The starting design is a 74-residue helical minibinder that lies across a mostly loop-built surface of its target, an Immunity protein 45 domain-containing protein from Rhizobiaceae.

Target sequence: MQKLIELNFEAIARGAIFRVRGQYPYENVVDFMVVETSVSERPLGIMVATGYSAGHTFVRPPPEAILTGTKMLSTAWLKENWAEWIYPACPVGEVFFLEHYPAPEL

Starting design: NRDEELAETVEQRVKTILKELAFIKDPEAAIEVFLESVEFLTHLGGGDPQDQKIVAEYIEKMLKGFLEIRKALQ

Folding the sequences together gives this model.
């Protein structure tokens, strides 16, 4: 499983997953998913995708988080601003990344 | 200590939510985000009365901060 800090591409698209170790009241492992929002000034958000809190938009990063000329999050901004904006209980160096949620086999 | 972990989690969320709210100029969008945030924080408190009390204290702080932000943006 690839780490966020190891990413070498500039942008992270809607549907991407950040997997982290959670602090109470979250579960031991929490997935955050990049989503679209209804707030026009904040086109992207990050939603809790797992556990008891799944479905809640966790944060809507500022316009600076959007890679210029795209509808995607800047990888550089995320690496630099993880603790301030996303989830400091998990150090940025311990964040796992998935480009999209892999559907489990049935 | 669970109480300390909850307080840290909720406090961090309130600080981040207030930073988010400070950059939303449209009052209708800002109110929507604030109300969604109240629901989210309330949900984090779950069913435990002590957890609910901790969360309620931070929701009050968030309300005060939100009102200050809206006043500053006027």
């Amino acid at each position: 499983m690839q780490k966020l800090i190891e990413l070498n591409f500039e942008a992270i698209a809607r549907g991407a997953i950040f997997r982290v170790r959670g602090q109470y009241p979250y579960e031991n492992v929490v997935d955050f998913m990049v989503v679209e929002t209804s707030v026009s000034e904040r086109p992207l958000g990050i939603m809790v995708a797992t556990g008891y809190s799944a479905g809640h938009t966790f944060v809507r990063p500022p316009p600076e988080a959007i890679l210029t000329g795209t509808k995607m999050l800047s990888t550089a901004w995320l690496k630099e601003n993880w603790a301030e904006w996303i989830y400091p209980a998990c150090p940025v160096g311990e964040v796992f990344f998935l480009e999209h949620y892999p559907a489990p086999e049935l | 200590n669970r109480d300390e972990e909850l307080a840290e989690t909720v406090e961090q969320r309130v600080k981040t939510i207030l930073k988010e709210l400070a950059f939303i100029k449209d009052p209708e969008a800002a109110i929507e985000v604030f109300l969604e945030s109240v629901e989210f924080l309330t949900h984090l408190g779950g069913g435990d009365p002590q957890d609910q009390k901790i969360v309620a204290e931070y929701i009050e702080k968030m309300l005060k901060g939100f009102l200050e932000i809206r006043k500053a943006l006027q």

The binder's first helix runs from target Tyr24 past Trp85 to Arg60. Its second covers target His56 and Phe58, and its third reaches target Tyr24. All structures and binding outcomes here come from computation, not experiment.

## Mutant 1

Binder Gln12 rests against target Pro88, and binder Asp51 hydrogen-bonds to target Tyr24. What happens with Gln12 to Asn and Asp51 to His?

Result: The pair is predicted to be tolerated, without gain, so the starting design stays. Asn12 only grazes Pro88, while His51 keeps contact with Tyr24 but loses the hydrogen bond, which appears dispensable.

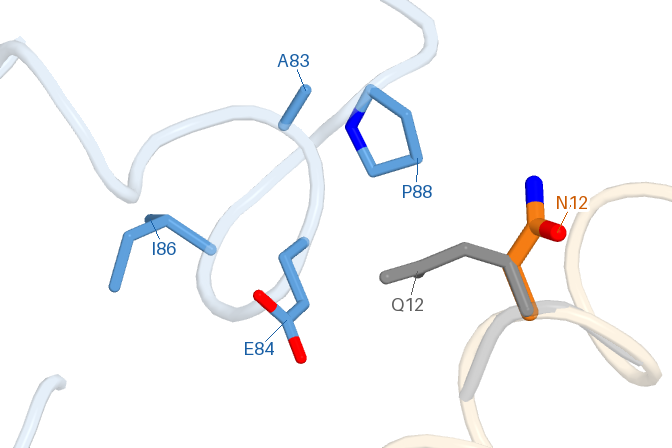
Gln12 to Asn near target Pro88, with the old side chain gray, the new one orange and target residues blue. The close-ups each come from a single predicted structure, whose polar contacts are dashed; the description keeps to bonds found in a majority of the models.

## Mutant 2

Thr16, in the binder's first helix, sits against target Val59 and Trp85. How does Thr16 to Ile fare?

Result: The modelled interface improves, making this the best design so far. Ile meets the same residues, and its hydrocarbon side chain probably suits them better than threonine's hydroxyl.

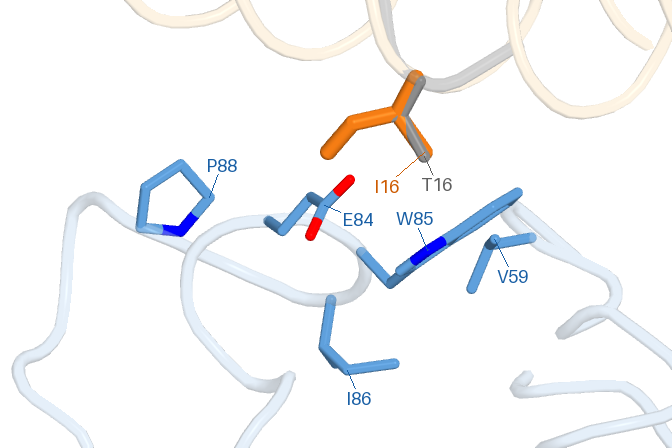
Thr16 to Ile beside target Val59 and Trp85.

## Mutant 3

Binder Arg2 leans on target Tyr24, while binder Phe23 skims target Glu41 and Arg42. What do Arg2 to Ala and Phe23 to Trp do?

Result: Computed binding goes down, and neither edit is kept. Both positions retain their partners, but binder Glu32 loses its hydrogen bond to target Ser38. Either edit could be responsible.

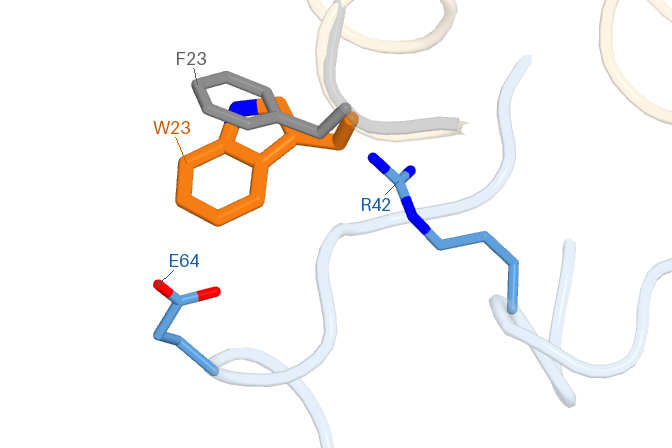
Phe23 to Trp with target Arg42 and Glu64.

## Mutant 4

Leu44, in the binder's second helix, nestles against target Pro25 and Tyr26. What follows from Leu44 to Arg?

Result: This mutant is predicted to bind far worse and is dropped. Arg keeps both contacts and hydrogen-bonds to Tyr26, but the first helix loses hydrogen bonds to target Gln23 and Glu84. A long, charged side chain likely fits poorly against these rings.

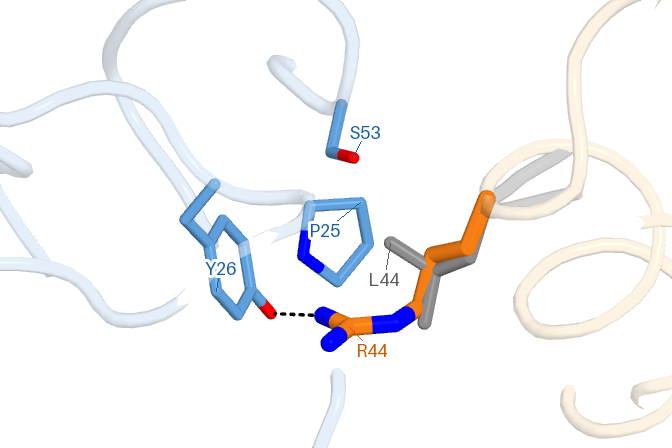
Leu44 to Arg beside target Pro25 and Tyr26.

## Mutant 5

Binder Ile16 contacts target Val59 and Trp85. What about Ile16 to His?

Result: The edit is predicted to be severely damaging, so Ile stays. His hydrogen-bonds to the backbone of target Glu84 and Trp85 but leaves Val59, and contacts with target Arg60 thin out. The new bonds apparently cannot replace a nonpolar fit.

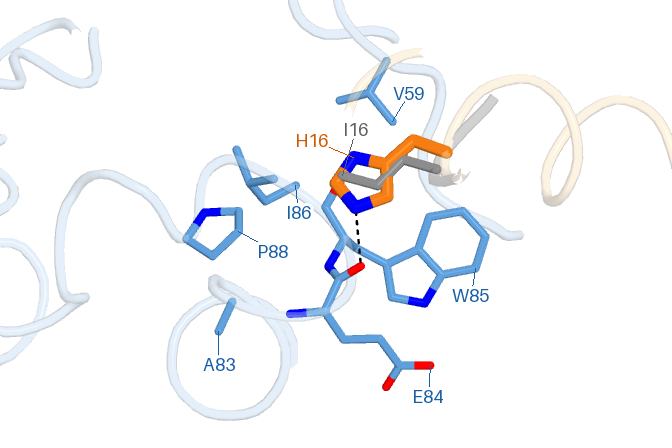
Ile16 to His among target Val59, Glu84 and Trp85.

## Mutant 6

Binder Glu20 lies against target Arg60, forming a salt bridge and a hydrogen bond to its backbone. How does the shortening edit Glu20 to Asp fare?

Result: The modelled interface deteriorates, and Glu remains. Asp forms salt bridges with target Arg42 and Arg60 but loses the packing and backbone bond at Arg60, suggesting that reach matters as well as charge.

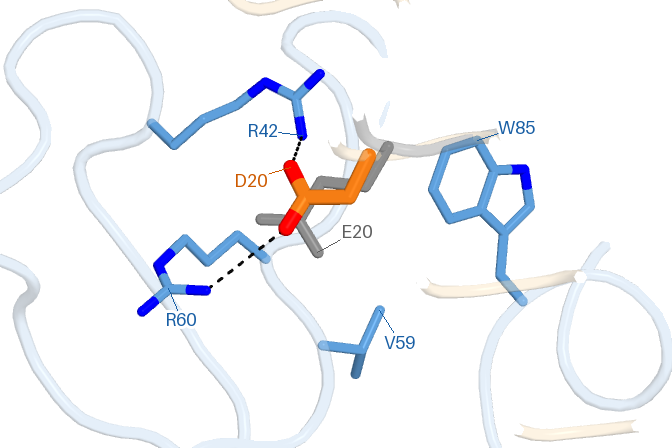
Glu20 to Asp with target Arg42 and Arg60.

## Mutant 7

Phe40, in the binder's second helix, touches target Val48, His56 and Phe58, while binder loop residue Gly47 has no lasting contact. What comes of Phe40 to Leu with Gly47 to Asp?

Result: Together they are predicted to be advantageous, and both join Ile16 in the best design so far. Leu keeps His56 and Phe58, and Asp47 brushes target Tyr52. The smaller Leu may fit more easily, but neither edit is tested alone.

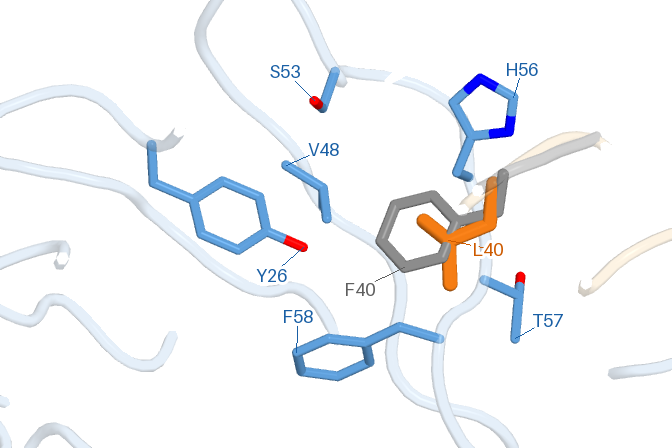
Phe40 to Leu among target Val48, His56 and Phe58.

## Mutant 8

Binder Gln12 still rests on target Pro88. What does Gln12 to Asn do by itself?

Result: Computed binding holds about level, and Gln stays. Asn also reaches Pro88, so either amide seems to serve.

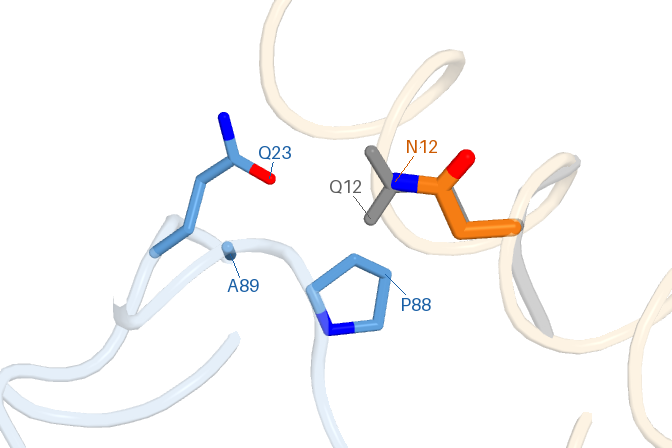
Gln12 to Asn near target Pro88 and Ala89.

## Mutant 9

Phe23, late in the binder's first helix, makes only glancing contact with target Arg42. What is the effect of Phe23 to Gly?

Result: Computed binding goes up, and this becomes the best design so far. Gly hardly meets target Glu41 and Arg42, but binder Ile16 now reaches target Pro88. Removing the ring may let the helix settle differently.

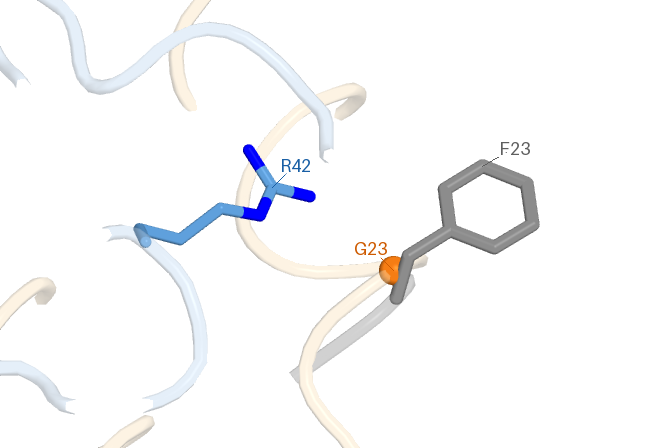
Phe23 to Gly near target Arg42.

## Mutant 10

Binder Ile16 now sits against target Trp85 and Pro88. How does Ile16 to Glu compare?

Result: The modelled interface deteriorates sharply, and the edit is discarded. Glu keeps Trp85 but loses Pro88, and more distant contacts also fall away. Placing a charge in this nonpolar patch is probably costly.

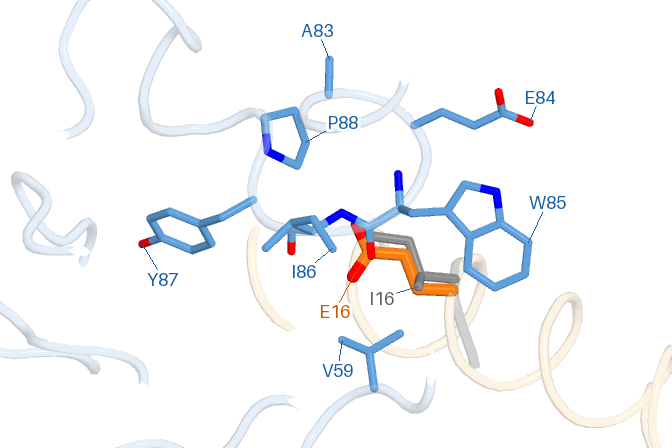
Ile16 to Glu among target Val59, Trp85 and Pro88.

## Mutant 11

Glu39, in the binder's second helix, just grazes target His56. What happens with Glu39 to His?

Result: It is predicted to be harmless but brings no gain and is not adopted. His makes equally faint contact, suggesting a peripheral position.

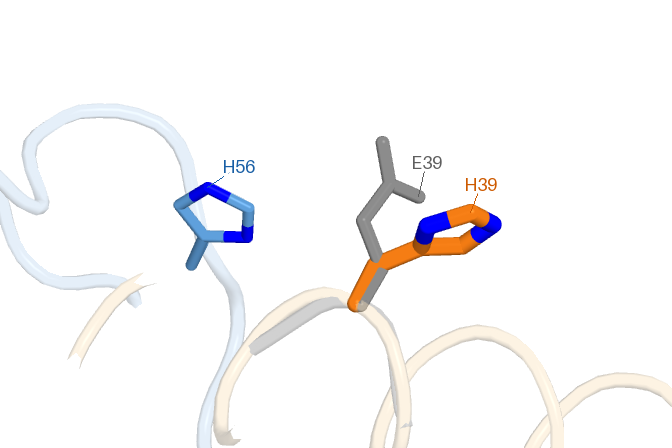
Glu39 to His near target His56.

## Mutant 12

With binder Ile16 against target Trp85 and Pro88, what does Ile16 to Val do?

Result: This edit is predicted to be tolerated, with little change, and Ile stays. Val contacts target Val59 and Trp85. Branched and nonpolar like Ile, it likely fills the same role.

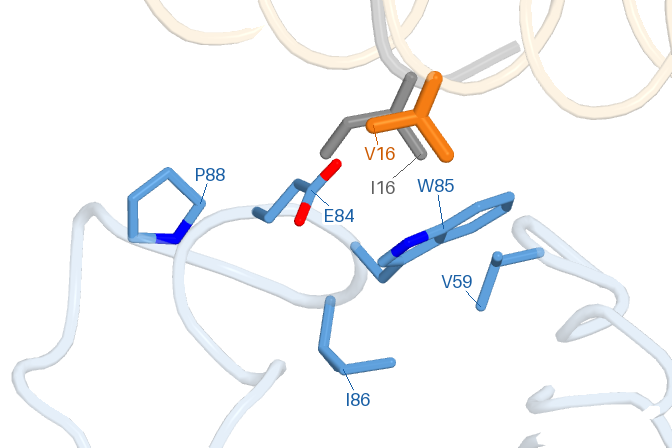
Ile16 to Val among target Val59, Trp85 and Pro88.

## Mutant 13

Binder Glu8 hydrogen-bonds to target Gln23, and binder Arg13 to the backbone of target Phe58 and Ile86. How do Glu8 to Lys and Arg13 to Gln fare?

Result: The mutant is predicted to bind about as well as the best design so far, which stands. Lys8 only brushes Gln23. Gln13 loses the Ile86 bond but still lies against Phe58 and bonds to its backbone, which may suffice.

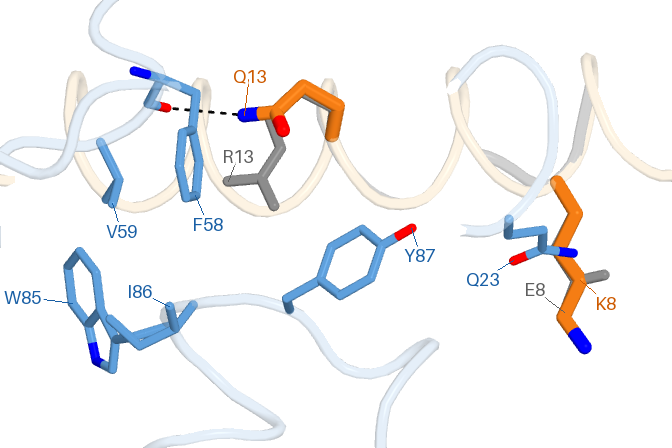
Arg13 to Gln and Glu8 to Lys with target Gln23, Phe58 and Ile86.

## Mutant 14

Binder Glu20 pairs with target Arg60, touches target Val59 and bonds through its own backbone to target Arg42. What about Glu20 to Trp?

Result: Computed binding goes down steeply, so Glu is retained. Trp spreads over target Thr57 through Arg60 but loses Glu's salt bridge and hydrogen bonds. Broader contact apparently cannot compensate.

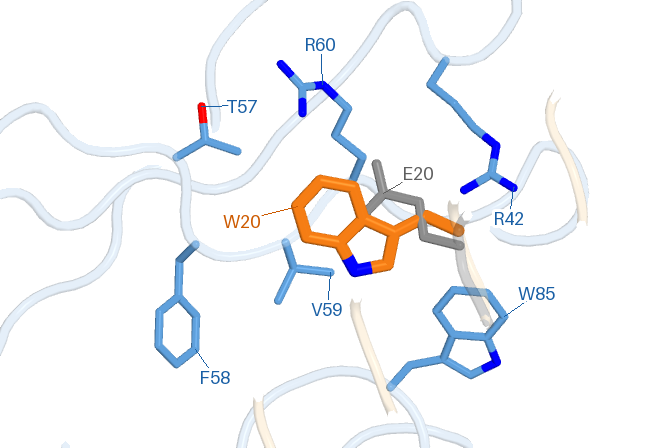
Glu20 to Trp with target Arg42, Phe58, Val59 and Arg60.

## Mutant 15

Binder Glu39 lies at the fringe of target His56. What follows from Glu39 to Asn?

Result: The modelled interface is essentially unchanged, and Glu stays. Asn also scarcely reaches His56, so charge here seems unimportant.

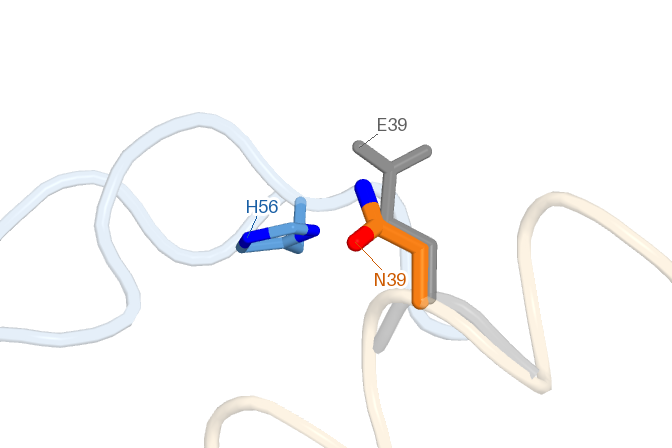
Glu39 to Asn near target His56.

## Mutant 16

Binder Glu8 hydrogen-bonds to target Gln23. What does the charge reversal Glu8 to Lys do alone?

Result: It is predicted to be neither helpful nor harmful and is not carried forward. The bond gives way to a light touch, implying that it contributes little.

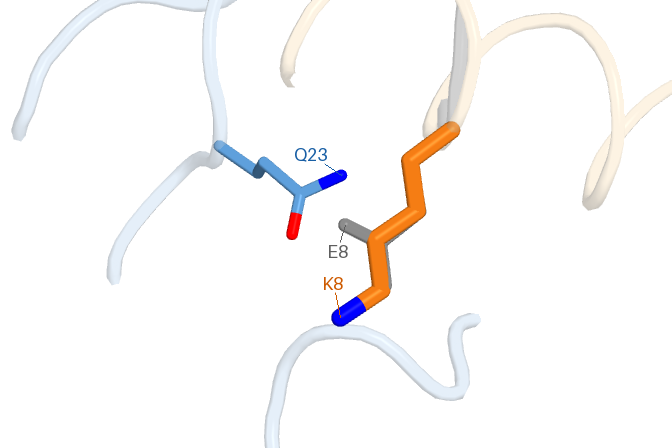
Glu8 to Lys near target Gln23.

## Mutant 17

Lys25, in a binder loop, skims target Glu41. How does Lys25 to Glu fare?

Result: Computed binding stays about the same, and Lys remains. Glu25 likewise skims Glu41, while binder Asp26 loses its backbone hydrogen bond to that residue. The contact is probably too loose for like charges to matter.

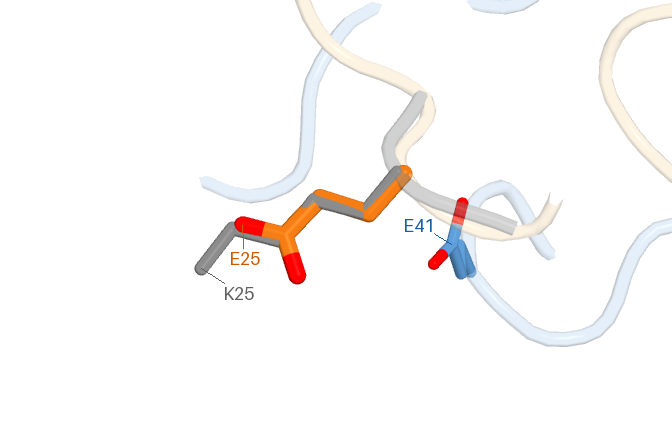
Lys25 to Glu near target Glu41.

## The best design overall

Mutant 9 is the best, carrying Thr16 to Ile, Phe23 to Gly, Phe40 to Leu and Gly47 to Asp. It is predicted to bind far better than the start, with a confidently modelled interface.

Final sequence: NRDEELAETVEQRVKIILKELAGIKDPEAAIEVFLESVELLTHLGGDDPQDQKIVAEYIEKMLKGFLEIRKALQ

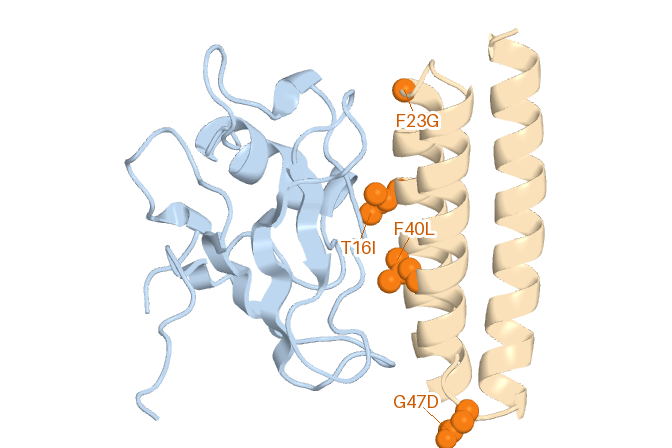
The final complex, with the target pale blue, the binder pale orange and side chains that differ from the start as orange spheres.

## What does this target want from a binder?

The predictions favor a branched, nonpolar Ile or Val at binder position 16, against target Trp85 and its neighbors. They favor Glu at position 20, long enough to engage both the charge and the backbone of target Arg60, and Leu over Arg at position 44, against target Pro25 and Tyr26.

Around these anchors, they prefer Gly to Phe at binder position 23, and Leu40 with Asp47 as a pair. Binder positions 8, 12, 13, 25, 39 and 51 accept the substitutions tried. The choices to avoid are polar or charged residues at 16, a shorter acid or bulky aromatic at 20, and Arg at 44, even when they bring new hydrogen bonds or salt bridges.